# Tuning an antibody Fv against a Paenibacillus integrase-domain protein

The target is a phage integrase central domain-containing protein from Paenibacillus: MASYTKIKANNKQGYKWICTLEGPPDPLTGKRKQIPRRGDTQKEAFARAQAVYDQLSRGINAKKNKSLLFEDVAEEWFRVYSKGKVKKRSIITRGVEIKNLNKHFAKRKISTITHRNFQECLYQLFEQGYSFNTISGFKTTANMIFKYAIKNKYILDNPTTDSIIPVKMLTVAEIENKDQLVEEKYLENPTDILYIRSTFLQECNNL

The starting Fv, numbered sequentially along its heavy (H:) and light (L:) chains: VH: QVQLQQSGAELVKPGASVKLSCKASGYIFTFRYMYWVKQRPGQGLEWIGEIYAGSGDTNFNEKFKSKATLTVDKSSSTAYMQLSSLTSEDSAVYYCTRGFSKGYWGQGTLVTVSA VL: DIQMTQSPASLSVSVGETVTITCRASENIDDSLAWYQQKQGKSPQLLVYAADSLADGVPSRFSGSGSGTQYSLKINSLQSEDFGSYYCQHYGSTTDTFGGGTKLEIK

This is the structural model for those sequences.
């Protein structure tokens, strides 16, 4: 049950809302801790209080989770992943994908990255001309990082779940010419197809 | 443990350029931004710009866009800032920092521009 | 660009007092705000990140609060080692900005 109180604030509207939720019962005592959170609107205050409630009810440290950035969790995961039984080539691939994921998410609190944010990132990569395989790799590595974050109780939900990788929609003319193109393309340039095949065993020197 | 070791103090003449370094250790350099901050004597902190060590992509405070050039050397885990066309207003301590969630800063490099 | 307005510019206070420093952002920064302490001649040190999360090793007499455009750093029961300069910083966009700073001096 939520309750709301206005408080004086040095902002443009002159006040903020405090939303207070009763937390989940303590398994030993049955007592409930109050969860007060502020916002410029009741909706914002409630959303912040509800996030803490959800974290507490699943045993997640709410304060720690608010503070972790994507870049921190990505590096933590990569250190663990790199020490496991994985191929060196996979480690290099994940490192490259992390460098690119960090362009988009590094400074974000990992708990604030939503499915919509992630889906928008996939659309942006598509509009920038990245291939399906490249975007699929970003999603795969992101999924591994977010699964690790859930396992370690840093977050509750995986924002990559059911995300859609956009594809180029063929025109009728392109469909009618498909037999000539079938073996060549996620890429618009035949040189890129040759590059991919010739670099299949390529070492990533930048990692 | 994370360390950012900056290059030593510089005494330079007006109109010259200087290149400052910041050597990082204790973390995966290419996974992080490196930030540069200016502080004149008795003044506050000014953000100059940032570089993503993984790609070399930069962002600048507009005030410093023509003054500072940021680069990295991935093999040595070292970030660089070159300051050009130095004037007395460029006399300051310059910090590198990895930024926000762990708050690691270099020790600072004093640049003194004097005729 | 997001502008950070920090107040007060200076405070003269005694050991044992409680101090509040405020920082206003020109737009919603969604708790992407840090507080730093800088002692004279030293590098800044992180006190608070994510608006209200204490950095490792920071005494519990420090606390951060706020949301949206309005944020505060509170120091309960000031100690002699707490005197120095304090800065807020917005992060989490393509540009990062510092507040103008607050000099905390012994009365």
């Amino acid at each position: 049950m939520a309750s709301y109180t206005k408080i004086k604030a040095n902002n443009k509207q002159g006040y903020k809302w405090i939303c207070t939720l009763e937390g989940p019962p303590d398994p030993l005592t049955g007592k409930r801790k109050q969860i007060p959170r502020r916002g410029d609107t009741q909706k914002e205050a409630f959303a912040r209080a509800q996030a803490v409630y959800d974290q507490l009810s699943r045993g997640i440290n709410a304060k720690k989770n608010k503070s972790l950035l994507f870049e921190d969790v990505a590096e933590e995961w990569f250190r663990v992943y790199s020490k496991g039984k994985v191929k060196k080539r996979s480690i290099i691939t994940r490192g490259v994908e992390i460098k690119n994921l960090n362009k988009h998410f590094a400074k974000r609190k990992i708990s604030t990255i939503t499915h919509r944010n992630f889906q928008e990132c996939l659309y942006q990569l598509f509009e920038q001309g990245y291939s399906f395989n490249t975007i699929s790799g970003f999603k795969t590595t992101a999924n591994m990082i977010f699964k690790y974050a859930i396992k370690n109780k840093y977050i509750l939900d995986n924002p990559t779940t059911d995300s859609i990788i956009p594809v180029k929609m063929l025109t009728v003319a392109e469909i009618e010419n498909k037999d000539q193109l079938v073996e060549e393309k996620y890429l618009e340039n035949p040189t890129d197809i040759l590059y991919i095949r010739s670099t299949f065993l390529q070492e990533c020197n930048n990692l | 443990q994370v360390q950012l070791q900056q290059s030593g103090a510089e005494l330079v003449k007006p109109g010259a350029s200087v290149k400052l370094s910041c050597k990082a250790s204790g973390y995966i350099f290419t996974f992080r931004y490196m930030y540069w901050v200016k502080q004149r004597p008795g003044q506050g902190l000014e953000w100059i710009g940032e570089i993503y060590a993984g790609s070399g992509d930069t962002n600048f405070n507009e005030k410093f866009k023509s003054k500072a050039t940021l680069t990295v050397d991935k093999s040595s885990s070292t970030a660089y800032m070159q300051l050009s066309s130095l004037t007395s207003e460029d006399s300051a301590v310059y910090y590198c920092t990895r930024g926000f969630s762990k708050g690691y800063w270099g020790q600072g490099t004093l640049v003194t521009v004097s005729a | 660009d997001i502008q950070m307005t920090q107040s007060p510019a200076s405070l003269s206070v005694s050991v044992g007092e409680t101090v509040t420093i405020t920082c206003r952002a020109s737009e919603n920064i969604d708790d992407s705000l840090a507080w730093y302490q800088q002692k004279q001649g030293k590098s800044p040190q992180l006190l608070v990140y994510a608006a209200d999360s204490l950095a490792d090793g920071v005494p519990s007499r420090f606390s951060g609060s706020g949301s949206g455009t309005q944020y505060s750093l509170k120091i309960n029961s000031l100690q002699s080692e707490d005197f120095g300069s304090y800065y807020c910083q917005h992060y989490g966009s393509t540009t990062d900005t510092f507040g103008g700073g607050t000099k905390l001096e012994i009365k």

Nothing here is measured; both the structures and the effects on binding are computed predictions.

## The edge of CDR-H2

The first mutant changes H:Asp57 to Glu, where the aspartate forms a salt bridge with target Lys103 (unprefixed residues are always the target's). The predicted outcome for engagement is an improvement. The bridge persists, perhaps reached more comfortably by the longer side chain, and this mutant becomes the parent sequence.

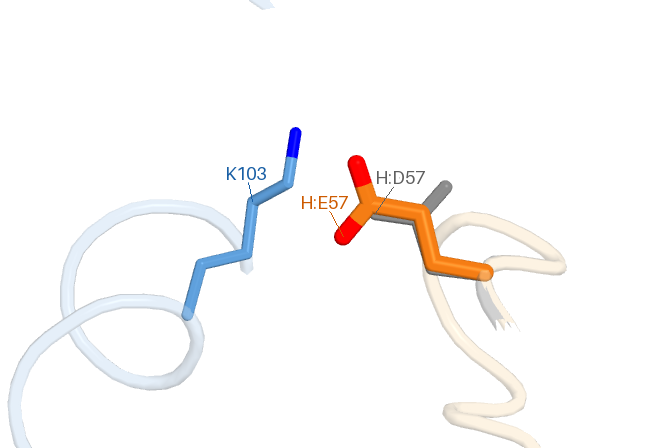
H:Asp57 to Glu beside Lys103, with the old side chain gray, the new one orange and target residues blue. Each close-up shows one of several predicted models, with close polar atoms joined by dashes; the text counts only contacts that most of the models share.

## CDR-H1 and the surrounding loops

Next come H:Gly26 to Ala and H:Tyr33 to Leu. The glycine grazes Arg79 and Glu203, while the tyrosine rests against Lys107. Under this pair, predicted binding is far worse. No reliable pose emerges, so lost backbone freedom and lost aromatic packing both remain possible causes.

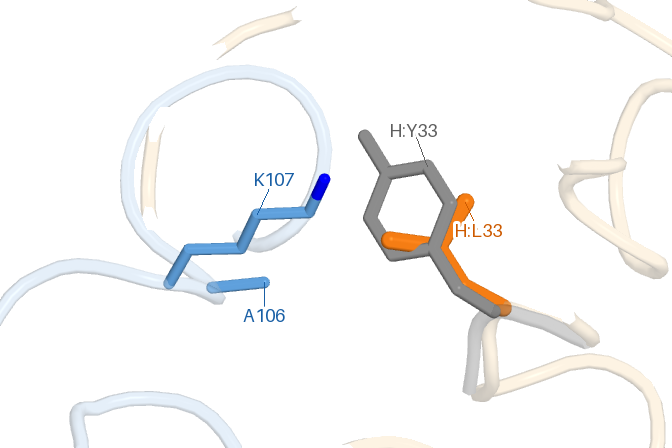
H:Tyr33 to Leu near Ala106 and Lys107, overlaid on the parent pose.

H:Phe31 to Met is paired with L:Asp52 to Arg. The phenylalanine nestles among Glu75, Phe78, Gly95, Ile98 and Lys99, with a backbone hydrogen bond to Asn102; the aspartate bridges to Lys66. Modelled association is much poorer than for the parent sequence, and the pose is uncertain. Methionine may fill the ring's site badly, or arginine may repel Lys66.

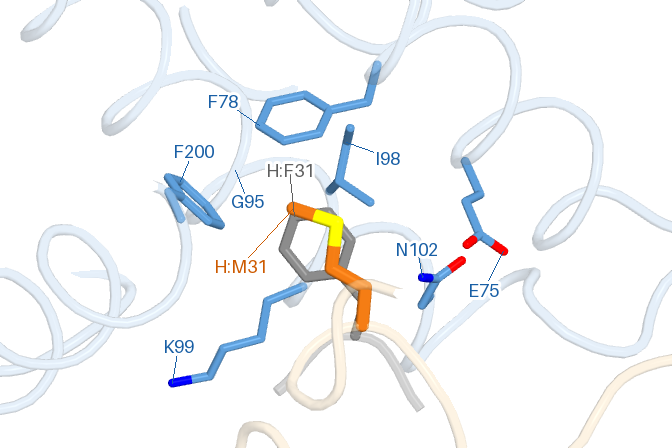
H:Phe31 to Met among Glu75, Phe78, Gly95, Ile98 and Lys99.

Another mutant makes H:Phe31 to His and H:Tyr33 to Asn, replacing the rings against Phe78 and Lys107, respectively. Together they sharply reduce predicted binding. There is no dependable structure to inspect, but polar replacements would plausibly weaken packing at either site.

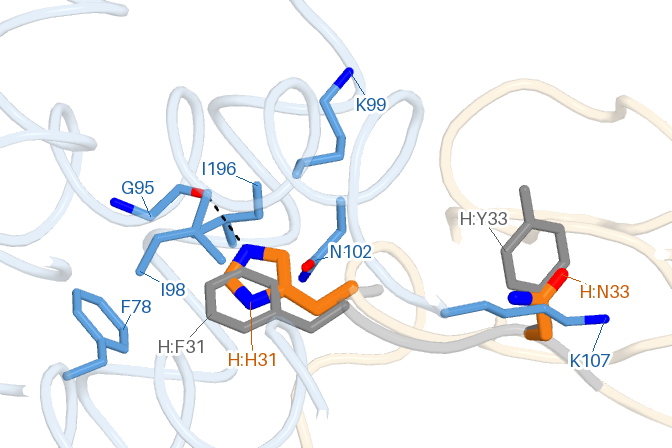
H:Phe31 to His and H:Tyr33 to Asn, with Phe78, Ile98, Lys99 and Lys107.

## CDR-H3 and the light-chain rim

H:Lys102 to Arg comes with L:Asp31 to Gly. The lysine lies against Asp72, and the aspartate forms salt bridges with Lys66 and Lys109. The computed result is a large loss of engagement. Without a trustworthy pose, the bulkier base and the missing acid cannot be separated as causes.

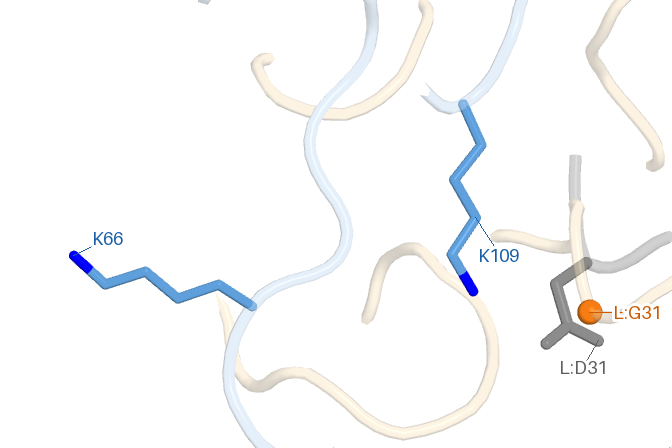
L:Asp31 to Gly beside Lys66 and Lys109.

L:Tyr49 to Lys alters a framework residue that leans on Ser67. Predicted binding is essentially unaffected, and the parent sequence stays. Lysine makes the same contact, suggesting that it does not require a ring.

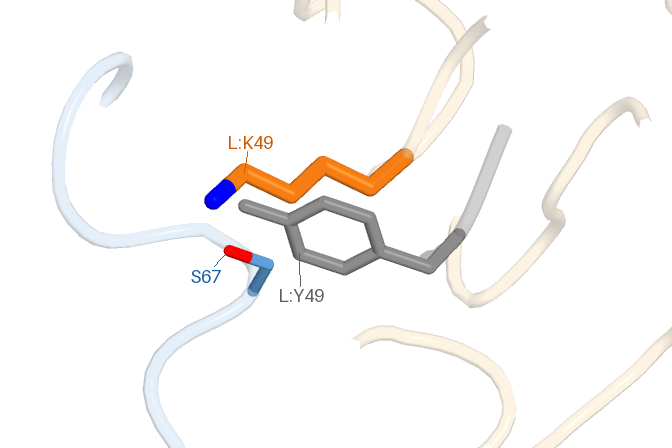
L:Tyr49 to Lys next to Ser67.

## The heavy chain around Lys103

H:Gly26 to Asn, near Arg79 and Glu203, accompanies H:Tyr52 to Phe. The tyrosine lies along Lys99, Asn102 and Lys103, hydrogen bonding to Asn102 and the Lys99 backbone. This mutant is expected to associate far less readily, and it cannot be placed reliably. Losing the hydroxyl could explain that, but so could replacing H:Gly26 again.

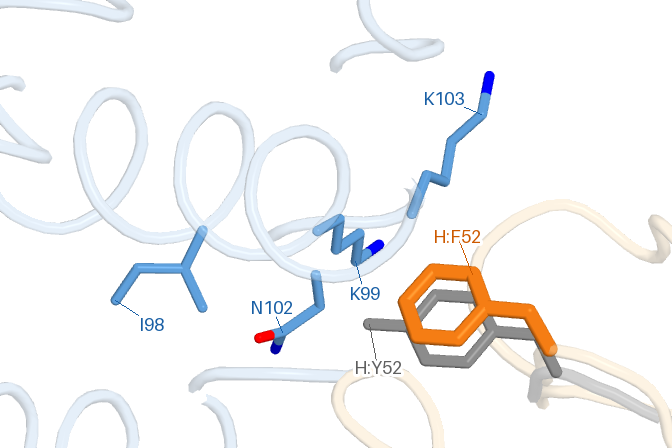
H:Tyr52 to Phe with Ile98, Lys99, Asn102 and Lys103.

H:Ser55 to Asp changes a residue that only brushes Lys103. The substitution boosts predicted binding and is carried forward. Aspartate now packs against Lys103 and forms a salt bridge with it, so the gain probably comes from better charge pairing alongside H:Glu57.

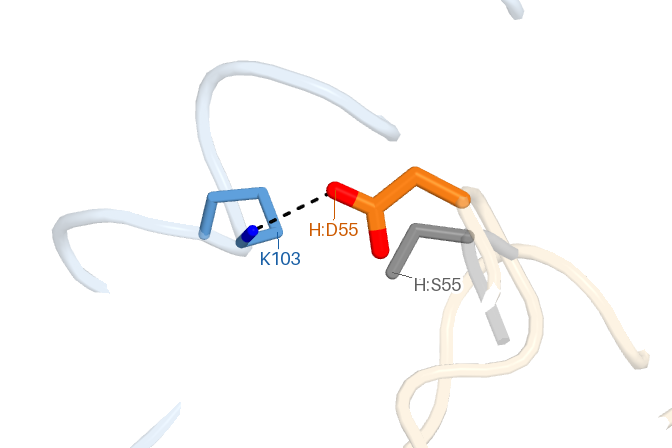
H:Ser55 to Asp beside Lys103.

H:Asp55 to Gly then replaces that bridging residue, together with L:Leu54 to Asn at a glancing contact with Leu28. The modelled effect on engagement is a loss. Glycine hardly reaches Lys103, while the Leu28 contact stays marginal and H:Tyr33 picks up Ala106. The missing bridge is the likelier cause, though it is not isolated here.

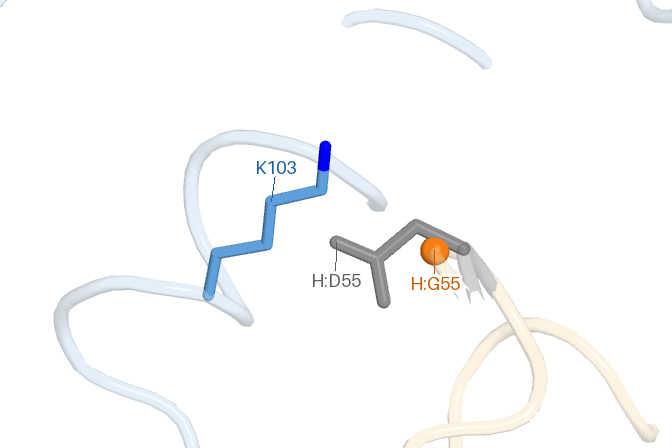
H:Asp55 to Gly beside Lys103.

## The acidic helix and its neighbours

H:Arg32 to His replaces a side chain that lies on Glu71 and forms salt bridges with Glu71, Asp72 and Glu75. With histidine, computed binding is worse. Hydrogen bonds to Glu71 and Glu75 replace the bridges, and nearby residues gain packing on Ala106, Phe200 and Glu203. That apparently cannot make up for a short, mostly neutral residue facing an acidic cluster.

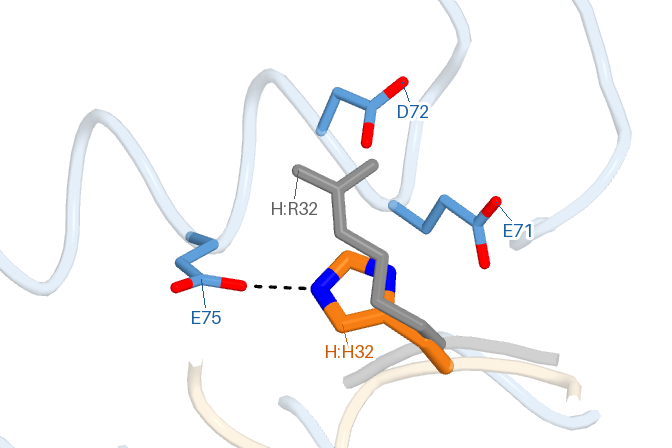
H:Arg32 to His facing Glu71, Asp72 and Glu75.

H:Ser101 to Lys is combined with L:Ala50 to Gln. The serine touches Leu69 and hydrogen bonds to Asp72; the alanine sits against Ser67. The mutant is predicted to associate much less readily, with no settled pose. Either larger side chain may crowd the interface, even though lysine's charge looks suitable.

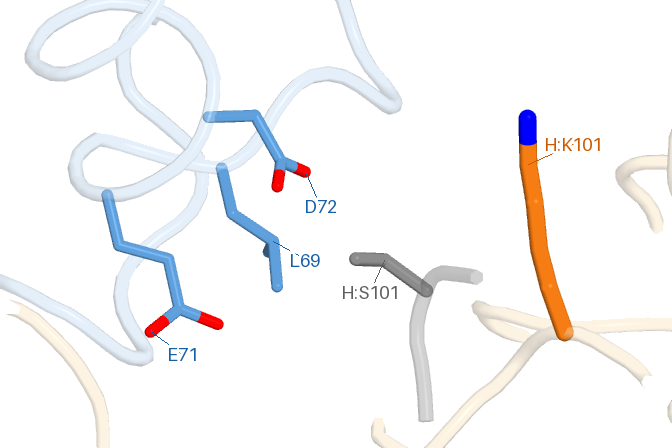
H:Ser101 to Lys near Leu69, Glu71 and Asp72, overlaid on the parent pose.

H:Thr30 to Asp alters a contact with Lys99, while H:Arg32 to Lys revisits the acidic cluster. The pair greatly reduces modelled binding. Aspartate still touches Lys99, but lysine bridges only to Asp72 and Glu75. Glu75 also loses its contacts with H:Ile28 and H:Phe31, although H:Phe31 gains Phe200 and the H:Gly54 backbone bonds to Lys99. Arginine's broad head group may span the cluster better, but either substitution could have disturbed the loop.

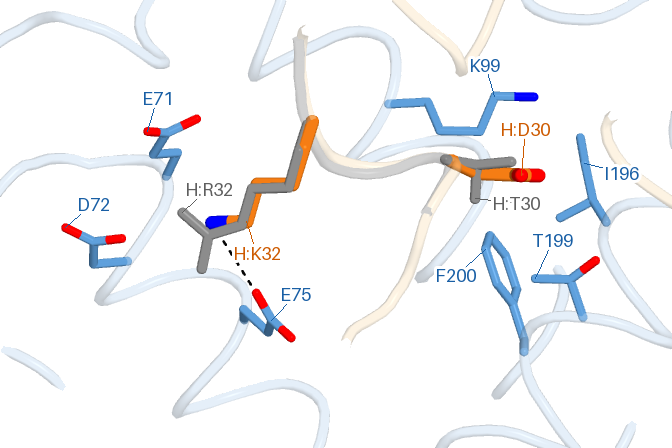
H:Thr30 to Asp and H:Arg32 to Lys, with Glu71, Asp72, Glu75 and Lys99.

## The CDR-L2 and CDR-H2 turns

L:Asp52 to Pro changes a residue that, in the current parent sequence, only skims Lys63. The predicted outcome is no real change, and aspartate is retained. Proline just grazes Leu28, so one marginal contact seems to replace another.

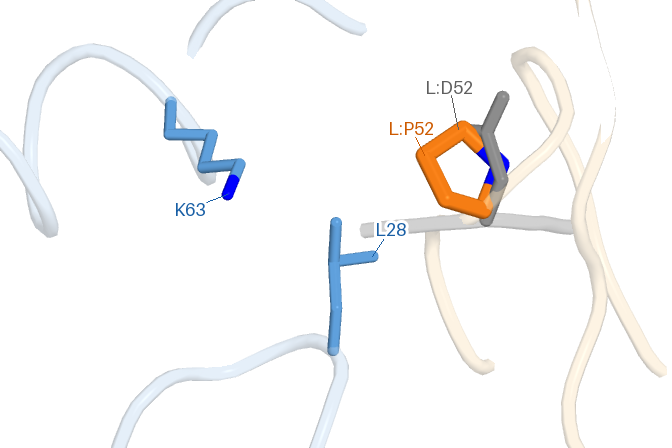
L:Asp52 to Pro with Leu28 and Lys63.

H:Gly54 to Tyr adds a ring where glycine scarcely meets Lys99. Under this substitution, expected binding is far worse. Tyrosine packs against Lys99 and the pose shifts: H:Tyr52 and H:Asp55 lose their packing on Lys103, and H:Asp55 bridges to Lys99. The bulk probably pushes the loop out of its preferred seat.

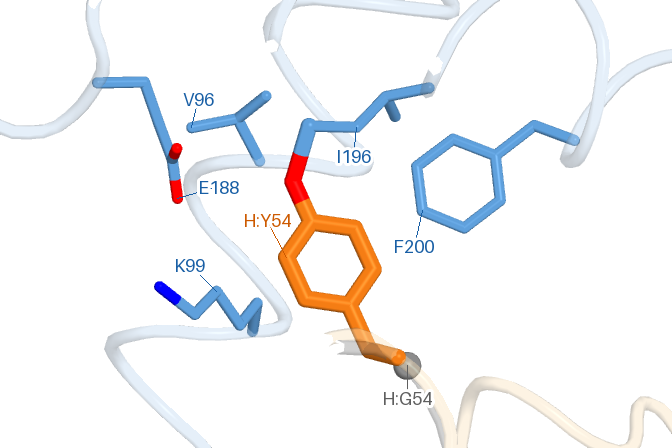
H:Gly54 to Tyr near Val96, Lys99, Ile196 and Phe200.

## The target loops at Lys107 and Ser67

H:Glu50 to His removes a salt bridge with Lys107, and L:Asp31 to Gly removes what is now only a faint contact with Lys109. This mutant is predicted to associate more readily and becomes the parent sequence. Neither new residue holds a steady contact. Instead, L:Ala50 moves from Ser67 to Lys109, L:Asp52 bridges to Lys109, and L:Tyr49 bonds to the Ser67 backbone. The benefit may lie in this resettling of the light chain, though neither substitution can be credited alone. Note that the same glycine appeared in a much poorer mutant, with a different partner and parent.

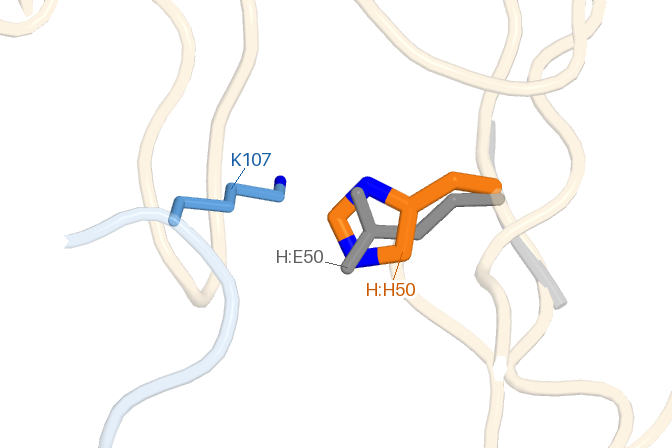
H:Glu50 to His beside Lys107.

L:Tyr49 to Leu comes with L:Gly92 to Tyr. The old tyrosine packs against and hydrogen bonds to Ser67, while the glycine backbone bonds to Lys107. The pair boosts computed binding, and both are kept. Leucine packs against Leu69, and the new tyrosine has no persistent target contact. Hydrophobic pairing of the leucines is a plausible reason, but an indirect effect of L:Tyr92 is also possible.

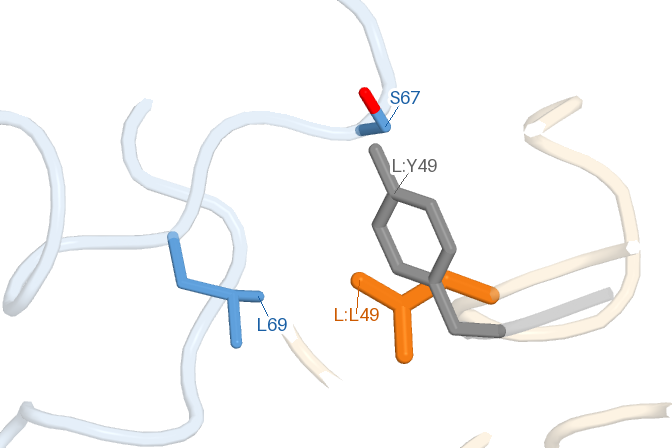
L:Tyr49 to Leu with Ser67 and Leu69.

## The whole interface

The best design carries H:Glu50 to His, H:Ser55 to Asp, H:Asp57 to Glu, L:Asp31 to Gly, L:Tyr49 to Leu and L:Gly92 to Tyr. It has a confidently modelled interface and is predicted to bind far better than the starting Fv.

Its sequence: VH: QVQLQQSGAELVKPGASVKLSCKASGYIFTFRYMYWVKQRPGQGLEWIGHIYAGDGETNFNEKFKSKATLTVDKSSSTAYMQLSSLTSEDSAVYYCTRGFSKGYWGQGTLVTVSA VL: DIQMTQSPASLSVSVGETVTITCRASENIDGSLAWYQQKQGKSPQLLVLAADSLADGVPSRFSGSGSGTQYSLKINSLQSEDFGSYYCQHYYSTTDTFGGGTKLEIK

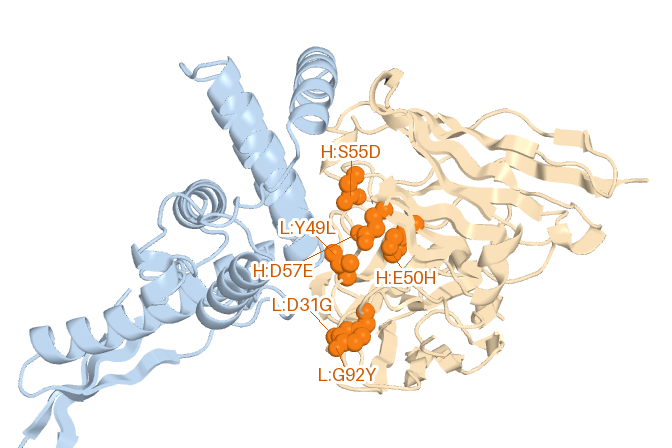
The final complex, with the target pale blue, the binder pale orange and changed side chains as orange spheres.

The predictions favor a binder that matches the target's charged patches: arginine at H:32 against Glu71, Asp72 and Glu75, and aspartate at H:55 with glutamate at H:57 around Lys103. Each has support from a single substitution. They also favor keeping H:Phe31 against Phe78 and Ile98, H:Tyr52 along Lys99, and H:Gly26 and H:Tyr33 unchanged, though that evidence comes from paired substitutions. The light-chain rim is more permissive, accommodating leucine at L:49 against Leu69.

The models argue against bulk at H:Gly54 and, less certainly, at H:Ser101 or L:Ala50. Not every salt bridge needs saving, since the one from H:Glu50 is lost in an improved mutant, but avoid giving up those to the acidic helix and Lys103.